# Nanobody replacements against a Pinisolibacter Hpt domain-containing protein

Target sequence: MNMIGVERTSGNGSDATTGFAAVGREPAPIDLIHLARQTFGSSDLERDVLTLFVQQGAGLARRIAEAANATERGEIAHRLKGSAFAVGAVRVGRLAQALESATATVEIRGLTTDLAQAVDEVERFVASLLAPAA

Starting nanobody: DVQLVESGGGLVQPGGSLRLSCAASESTLSGYWMAWYRQGPGEQRELVAVIDPDGGTQYADSVKGRFTISRDNAKNMVYLLMSNLRPEDTAVYYCNRLNGGPWGQGTQVTVSS

Predicted starting complex, target first:
């Protein structure tokens, strides 16, 4: 599903980095503005898309780390990349994109570690977003 | 039902500033992810700013650096400070919980030369 142009890796969003202390300045795990555009502002659709992504993401990240060969890893990474960019999980998408073409063993190990962390951050973010306020 | 009332809109010249307010009458806003949306003439409603319960924010690129969402949990209020307004910011502005709820009437912002 390539409706949203997952290949748009524009280098915007660097303007706020100079005014802050060296506290983790990572973008939010989900770009909610992007997601709202893709779902036309439907909160039910947003919930469904985020739920599906969270249900699949840790499994795909694990399968990438355990892939038997570069072809299998590339195919799984390609799938995760598309899903991640679709929901606005930009860091997950970029890591999957890098894994799609990575060839060096040390690089692959580092990327898969970072990917697992990024997916975990998305899971916690989505859990907070979708939790009942009570 | 949570009833949200937007206020603070008006007619303003390009380059001007406005502060919009969002109040809830029947329940606290603390703990909720809150957002400002806008709907311009002939356009679909768009999300322009989000604030999470702990104060983290996200902004649409079209307003980044010019708009600031904030919350005051003690007063049960959410705000949108709009600076350097442009004619394309003309819209009815709505606040809502990010996970949905009934829409209020909105507050009209008109930026006219």
């Amino acid at each position: 599903m390539n409706m949203i142009g997952v290949e748009r890796t524009s280098g915007n969003g660097s303007d706020a980095t100079t005014g802050f202390a060296a506290v983790g300045r990572e973008p939010a795990p989900i770009d909610l503005i992007h997601l709202a555009r893709q779902t036309f502002g439907s909160s039910d659709l947003e919930r469904d898309v985020l739920t599906l992504f969270v249900q699949q993401g840790a499994g795909l990240a694990r399968r990438i780390a355990e892939a038997a060969n570069a072809t299998e890893r590339g195919e799984i990474a390609h799938r995760l990349k598309g899903s991640a960019f679709a929901v606005g999980a930009v860091r997950v998408g970029r890591l999957a994109q890098a894994l799609e073409s990575a060839t060096a063993t040390v690089e692959i190990r580092g990327l898969t570690t970072d990917l697992a962390q990024a997916v975990d951050e998305v899971e916690r973010f989505v859990a907070s977003l979708l939790a009942p306020a009570a | 039902d949570v009833q949200l009332v937007e206020s603070g809109g008006g007619l303003v010249q390009p380059g001007g500033s406005l502060r919009l307010s969002c109040a809830a009458s029947e329940s606290t806003l603390s703990g909720y992810w809150m957002a400002w949306y806008r709907q311009g003439p002939g356009e679909q409603r768009e999300l322009v700013a989000v604030i999470d319960p702990d104060g983290g924010t996200q902004y649409a690129d079209s307003v980044k650096g010019r708009f600031t969402i904030s919350r005051d949990n003690a007063k049960n209020m959410v705000y949108l400070l709009m600076s350097n307004l442009r004619p394309e910011d003309t819209a009815v502005y709505y606040c809502n919980r990010l996970n949905g709820g009934p829409w209020g009437q909105g507050t009209q912002v008109t930026v006219s030369s």

The site spans the target's helical residues Leu32, Ile33, Ala36, Phe125, Ser128 and Leu129, with neighboring loops and a polar stretch around Glu46. All structures are computed, and every verdict on binding comes from a prediction about the interface, not a measurement.

Numbering is sequential along each chain, without an antibody scheme. Replacements are always in the binder, and each trial is compared with the parent sequence, the best design so far.

## 1. Positions 32, 58 and 59

The replacements are tyrosine 32 to valine, glutamine 58 to aspartate and tyrosine 59 to methionine. Tyr32 rests on target Ala133, and Tyr59 grazes target Ile33. Gln58 lies against target Ala28 and Leu32 and hydrogen-bonds to the Ile30 and Leu32 backbone. The variant ranks far lower, with no reliable pose. Aspartate may be too short to keep those bonds.

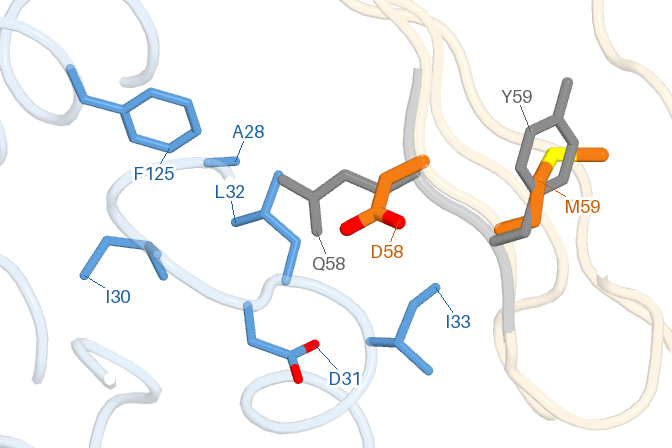
Glutamine 58 to aspartate and tyrosine 59 to methionine on the parent pose (old side chains gray, new orange), with target Ala28, Ile30, Leu32 and Ile33 in blue. Only one of the repeated predictions is pictured each time, with dashes for its possible hydrogen bonds; the text counts only contacts that most of the models share.

## 2. Positions 32 and 98

This trial changes tyrosine 32 to isoleucine, beside target Ala133, and leucine 98 to serine, where CDR3 brushes target Leu32, Ser43 and Leu129. A much weaker binder is expected. Its placement is uncertain, though lost nonpolar surface is a plausible cause.

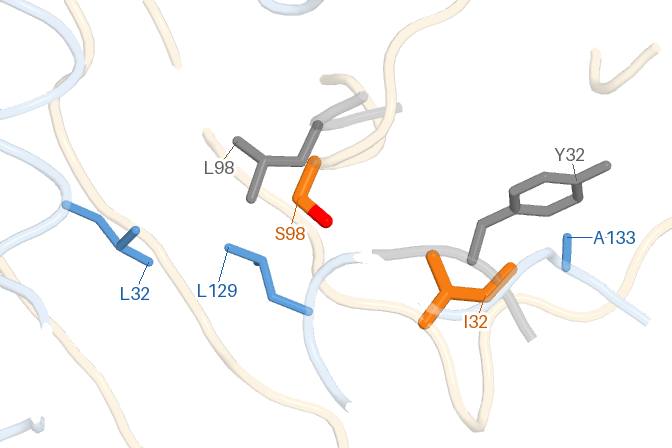
Leucine 98 to serine and tyrosine 32 to isoleucine, with target Leu32, Leu129 and Ala133.

## 3. Position 58

Glutamine 58 to tyrosine alters the CDR2 residue bonded to the target's Ile30 and Leu32 backbone. The design ranks far lower and finds no convincing pose. A rigid ring probably cannot reproduce the hydrogen bonds of glutamine's flexible amide.

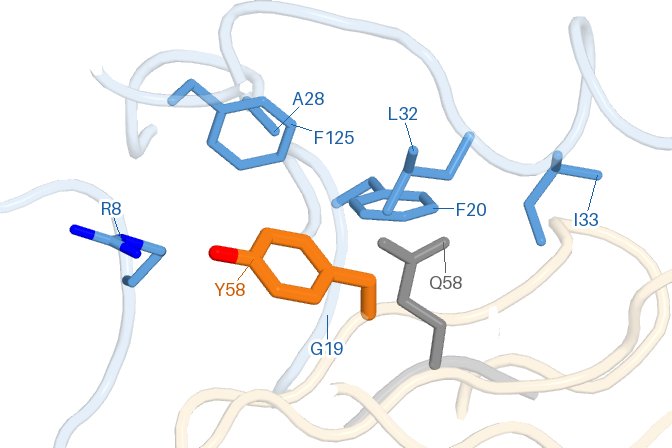
Glutamine 58 to tyrosine, with target Ala28, Leu32, Ile33 and Phe125.

## 4. Positions 58, 98 and 99

Glutamine 58 to isoleucine accompanies leucine 98 to lysine and asparagine 99 to tryptophan. Gln58 and Leu98 both meet target Leu32, while Asn99 hydrogen-bonds to target Leu129's backbone. The set is expected to reduce affinity sharply. No dependable pose emerges; losing the Gln58 amide is again one suspect.

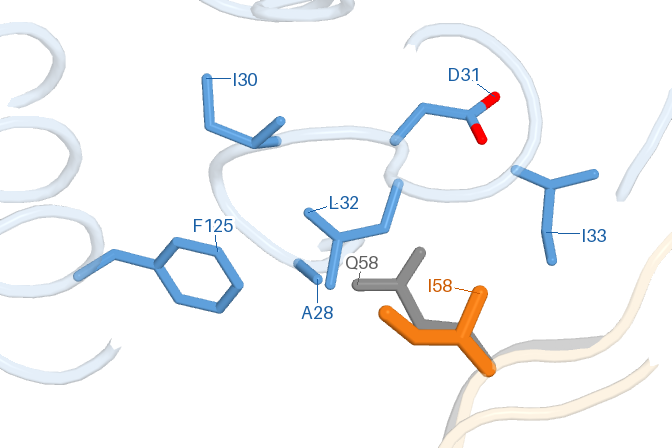
Glutamine 58 to isoleucine on the parent pose, with target Ala28, Ile30 and Leu32.

## 5. Positions 33, 34 and 100

The trial combines tryptophan 33 to tyrosine, methionine 34 to asparagine and glycine 100 to asparagine. In CDR1, Trp33 covers target Leu32, Phe125, Ser128 and Leu129, while Met34 has no lasting contact. Gly100 skims target Ser43. The result ranks far lower and cannot be placed reliably. Added polarity may suit neither the target's hydrophobic patch nor the nanobody's fold.

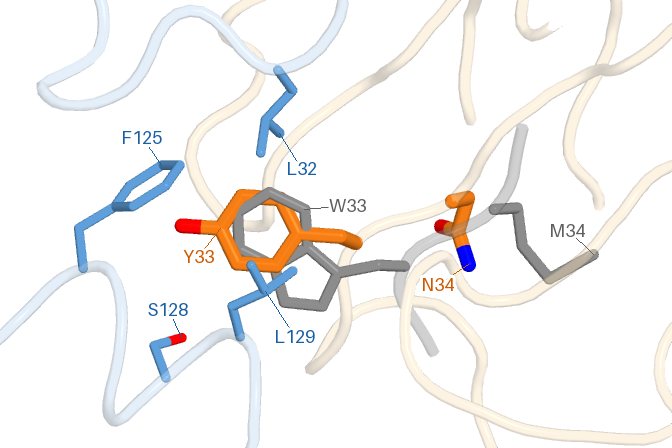
Tryptophan 33 to tyrosine and methionine 34 to asparagine, with target Leu32, Phe125, Ser128 and Leu129.

## 6. Positions 98 and 100

Leucine 98 to tryptophan and glycine 100 to leucine enlarge two residues that lightly touch the target, both near its Ser43. The ranking is essentially unchanged, so the starting design remains the parent sequence. In a shifted pose, Trp98 meets target Leu32, Glu46 and Leu129, and Leu100 grazes target Arg47. Binder Asn99 loses its backbone bond, perhaps offsetting the gains.

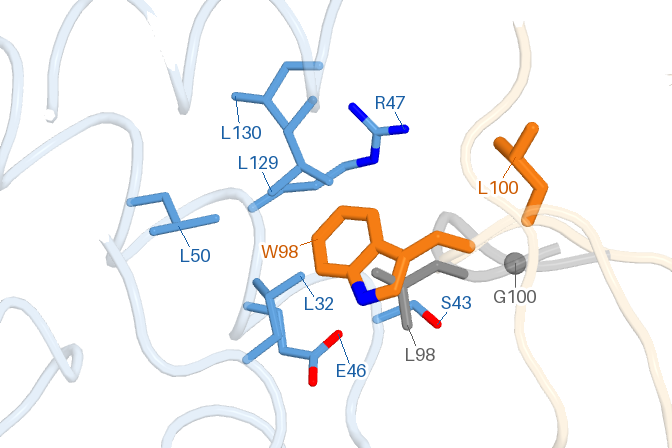
Leucine 98 to tryptophan and glycine 100 to leucine, with target Leu32, Glu46, Arg47 and Leu129.

## 7. Position 99

Asparagine 99 to methionine replaces the residue bonded to target Leu129's backbone. The variant ranks higher and becomes the parent sequence. The pose shifts, and Met99 lies against target Ser43, Glu46 and Leu129. Packing by a longer, nonpolar side chain apparently outweighs the hydrogen bond.

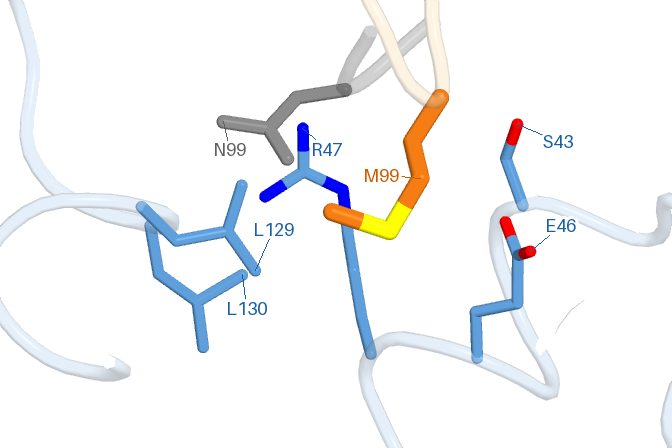
Asparagine 99 to methionine, with target Ser43, Glu46 and Leu129.

## 8. Positions 54, 99 and 100

The replacements are aspartate 54 to glycine, methionine 99 to asparagine and glycine 100 to tyrosine. Only Met99 has substantial contacts, with target Ser43, Glu46 and Leu129. Expected affinity falls steeply. The pose moves, Gly54 has no steady contact, and Asn99 and Tyr100 merely skim the target, suggesting that methionine's packing is missed.

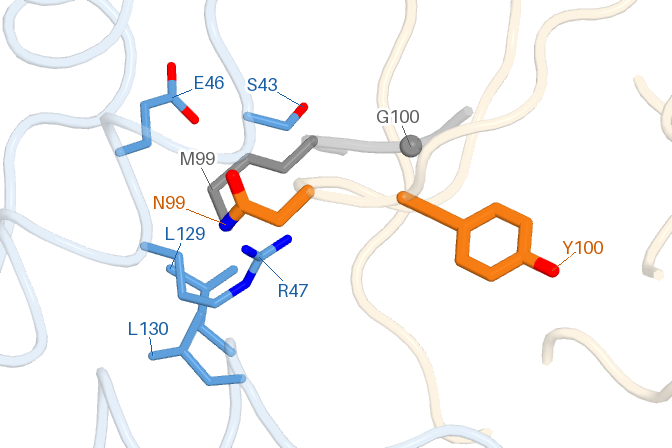
Methionine 99 to asparagine and glycine 100 to tyrosine, with target Ser43, Glu46 and Leu129.

## 9. Position 55

Glycine 55 to aspartate adds charge at a CDR2 position without steady target contact. It ranks about level with the parent sequence and is not kept. Despite a shift in pose, Asp55 also finds no partner, which may explain the tolerance.

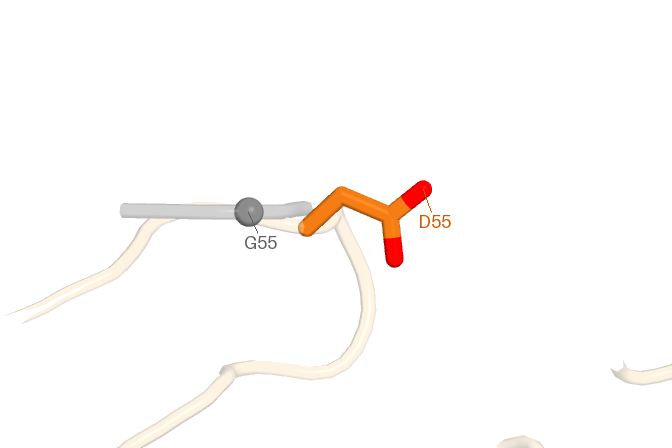
Glycine 55 to aspartate, with no target residue near enough to draw.

## 10. Positions 54, 59 and 99

Aspartate 54 to tyrosine joins tyrosine 59 to asparagine and methionine 99 to glutamine. Asp54 has no steady partner, Tyr59 grazes target Ile33, and Met99 spans target Ser43, Glu46 and Leu129. This is expected to be a far weaker binder. In the shifted pose, Tyr54 and Asn59 make only glancing contacts. Gln99 trades packing for a bond to target Leu129's backbone, plausibly undoing the gain of trial 7.

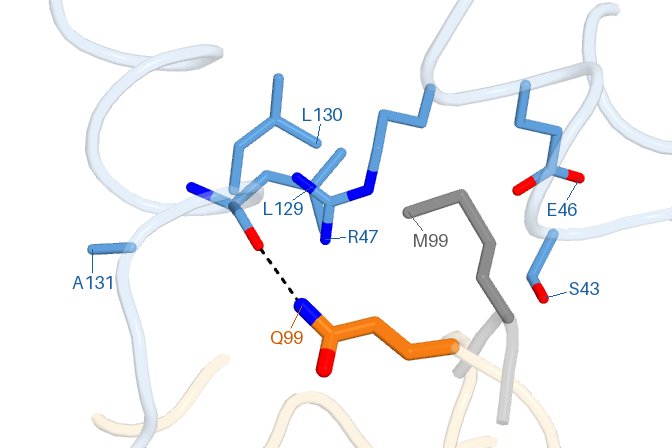
Methionine 99 to glutamine, with target Ser43, Glu46 and Leu129.

## 11. Positions 59 and 98

This trial pairs tyrosine 59 to leucine with leucine 98 to isoleucine. Tyr59 brushes target Ile33, and Leu98 now sits against target Leu32 and Leu129. Predicted affinity hardly changes, and the parent sequence stays. Ile98 keeps only target Leu129, but binder Leu47 and Val50 settle onto target Leu32, possibly compensating.

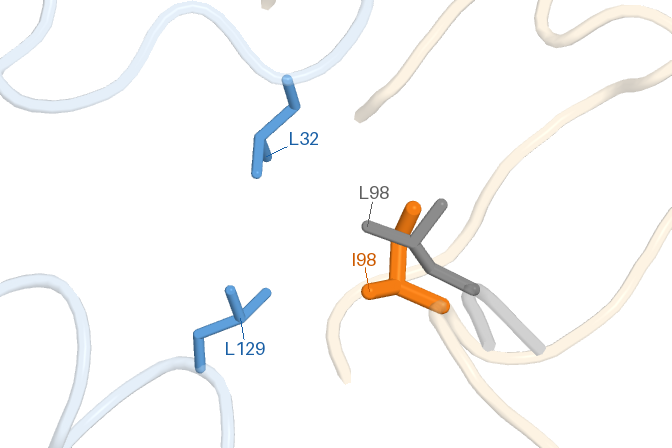
Leucine 98 to isoleucine, with target Leu32 and Leu129.

## 12. Positions 31, 59 and 98

The replacements are glycine 31 to leucine, tyrosine 59 to glutamate and leucine 98 to glutamine. Gly31 and Tyr59 graze target Ala133 and Ile33, respectively, while Leu98 bridges target Leu32 and Leu129. The variant ranks far lower. Leu31 and Glu59 remain marginal, and Gln98 retains only target Leu129. Since Ile98 loses the same contact harmlessly, added polarity at 59 or 98 may matter more.

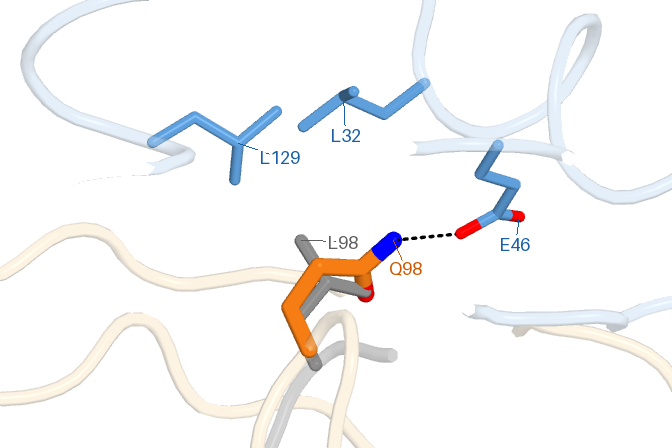
Leucine 98 to glutamine, with target Leu32, Glu46 and Leu129.

## 13. Positions 50 and 98

Valine 50 to serine comes with leucine 98 to methionine. Val50 in CDR2 lightly touches target Leu32 and Ile33, and Leu98 rests on target Leu32 and Leu129. Much weaker binding is expected, and no trustworthy pose results. Serine may disrupt a nonpolar surface, but this trial cannot separate the replacements.

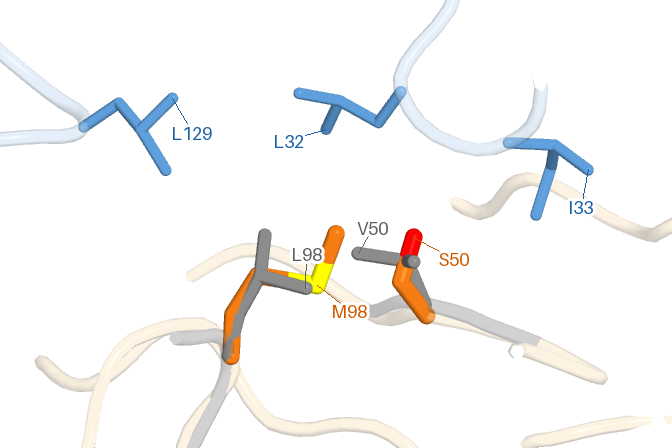
Leucine 98 to methionine and valine 50 to serine on the parent pose, with target Leu32, Ile33 and Leu129.

## 14. Positions 52 and 100

The trial changes aspartate 52 to tryptophan and glycine 100 to aspartate. Asp52 lacks steady target contact, and Gly100 just reaches target Ser43. The design ranks far lower and has no reliable placement. These sparse contacts do not explain the loss.

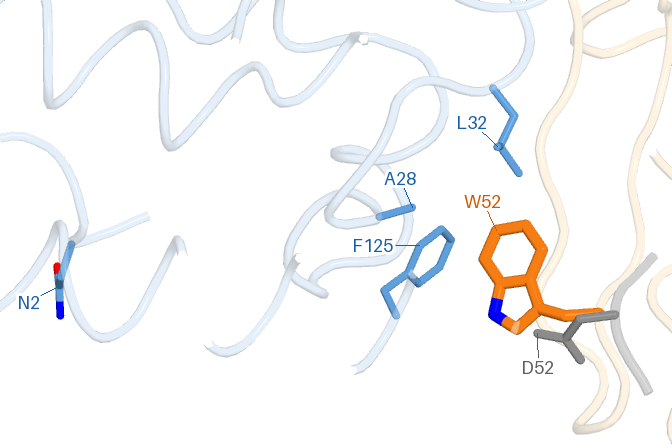
Aspartate 52 to tryptophan, with target Asn2, Ala28, Leu32 and Phe125.

## 15. Positions 55 and 98

Glycine 55 to aspartate, off the contact surface, is combined with leucine 98 to methionine, against target Leu32 and Leu129. The pair is expected to enhance affinity, and both enter the parent sequence. Met98 keeps both leucines, while a shift brings binder Met99 onto target Leu130. Asp55 alone is neutral, so flexible Met98 probably supplies the gain, at least alongside it. That also points toward Ser50 as the problem in trial 13.

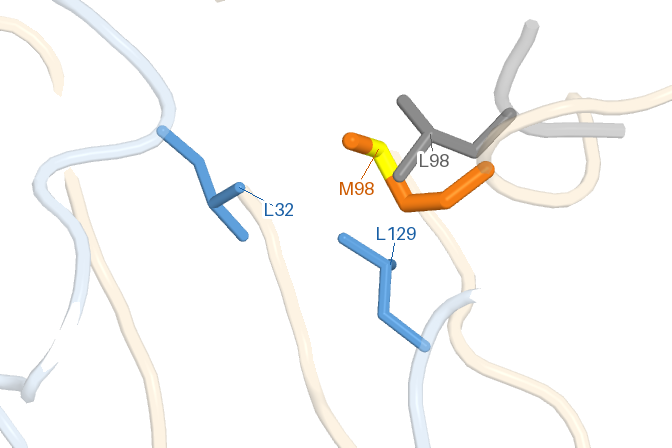
Leucine 98 to methionine, with target Leu32 and Leu129.

## 16. Positions 33, 56 and 100

The replacements are tryptophan 33 to phenylalanine, glycine 56 to leucine and glycine 100 to histidine. Trp33 covers the hydrophobic patch and now hydrogen-bonds to target Ser128; the glycines make little or no contact. The variant ranks higher, and all three are carried forward.

Phe33 covers the same patch without those bonds, and Leu56 reaches target Arg25. His100 hydrogen-bonds to the target's Leu129 and Leu130 backbone and rests on its Pro132. Binder Tyr32 moves from target Ala133 to Pro132, while Met98 loses target Leu129. The wider footprint may explain the gain, though no replacement is isolated.

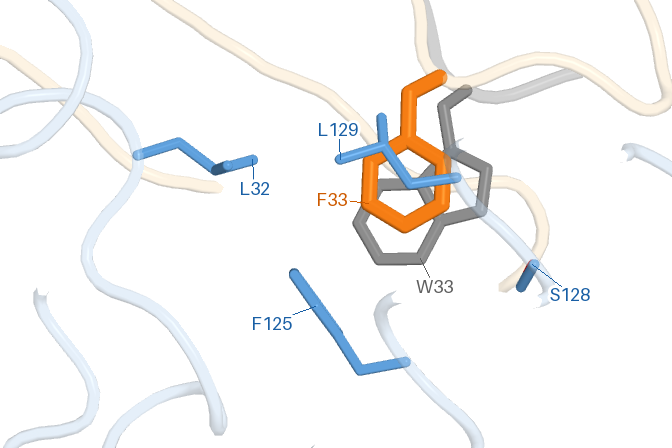
Tryptophan 33 to phenylalanine, with target Leu32, Phe125, Ser128 and Leu129.

## 17. Positions 33, 53 and 98

Phenylalanine 33 to tyrosine accompanies proline 53 to threonine and methionine 98 to leucine. Phe33 and Met98 share target Leu32, and Pro53 skims target Ser128. Together the replacements are expected to reduce affinity greatly. Leu98 regains target Leu129, but Tyr33 loses target Leu32 and His100 loses its bond to target Leu129. A hydroxyl in the hydrophobic patch, a looser CDR2 or the loss of Met98 could each contribute.

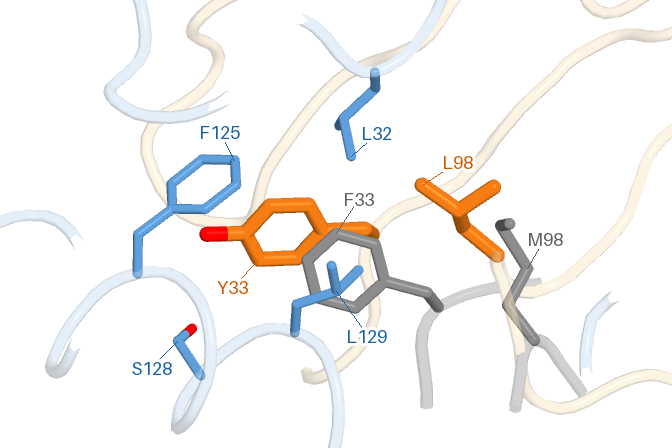
Phenylalanine 33 to tyrosine and methionine 98 to leucine, with target Leu32, Phe125, Ser128 and Leu129.

## 18. Position 99

Methionine 99 to serine shortens a residue that lies against target Glu46, Leu129 and Leu130 and bonds through its own backbone to target Arg47. The variant ranks far lower and is dropped. It adopts a different pose, with the Ser99 backbone bonded to target Gln38. Serine is probably too small and polar to replace methionine's packing.

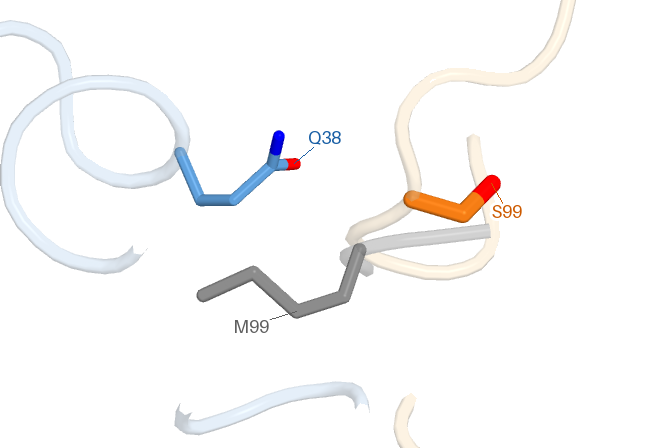
Methionine 99 to serine, with the parent laid onto the new pose and target Gln38 drawn.

## The resulting design

The best design comes from trial 16. It ranks far higher than the start, has a confidently predicted interface, and carries the new residues Phe33, Asp55, Leu56, Met98, Met99 and His100.

Final nanobody: DVQLVESGGGLVQPGGSLRLSCAASESTLSGYFMAWYRQGPGEQRELVAVIDPDDLTQYADSVKGRFTISRDNAKNMVYLLMSNLRPEDTAVYYCNRMMHGPWGQGTQVTVSS

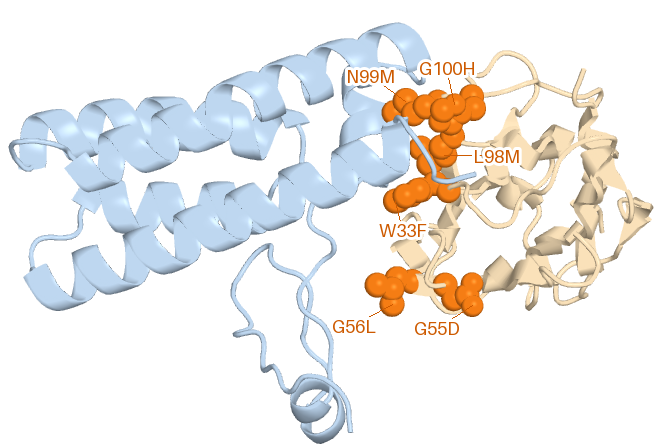
The final complex, with the target pale blue, the binder pale orange and side chains that differ from the start as orange spheres.

## What this target wants

The predictions favor nonpolar cover over target Leu32, Ile33, Phe125 and Leu129, supplied by binder Phe33, framework Leu47 and the flexible methionines at 98 and 99. Met99 has the clearest support, outranking both asparagine and serine in single replacements.

Around that patch, they favor hydrogen bonds to the target backbone, from binder Gln58 to Ile30 and Leu32, and from binder His100 to Leu129 and Leu130. Binder Tyr32 and Leu56 extend the contact to target Pro132 and Arg25, although Phe33, Leu56 and His100 are supported only as a group.

In the binder, the predictions argue against replacing Gln58 or putting a polar residue at 99. Less certainly, because the evidence comes from combined replacements, they also disfavor tyrosine at 33 and polar side chains at 50 and 98.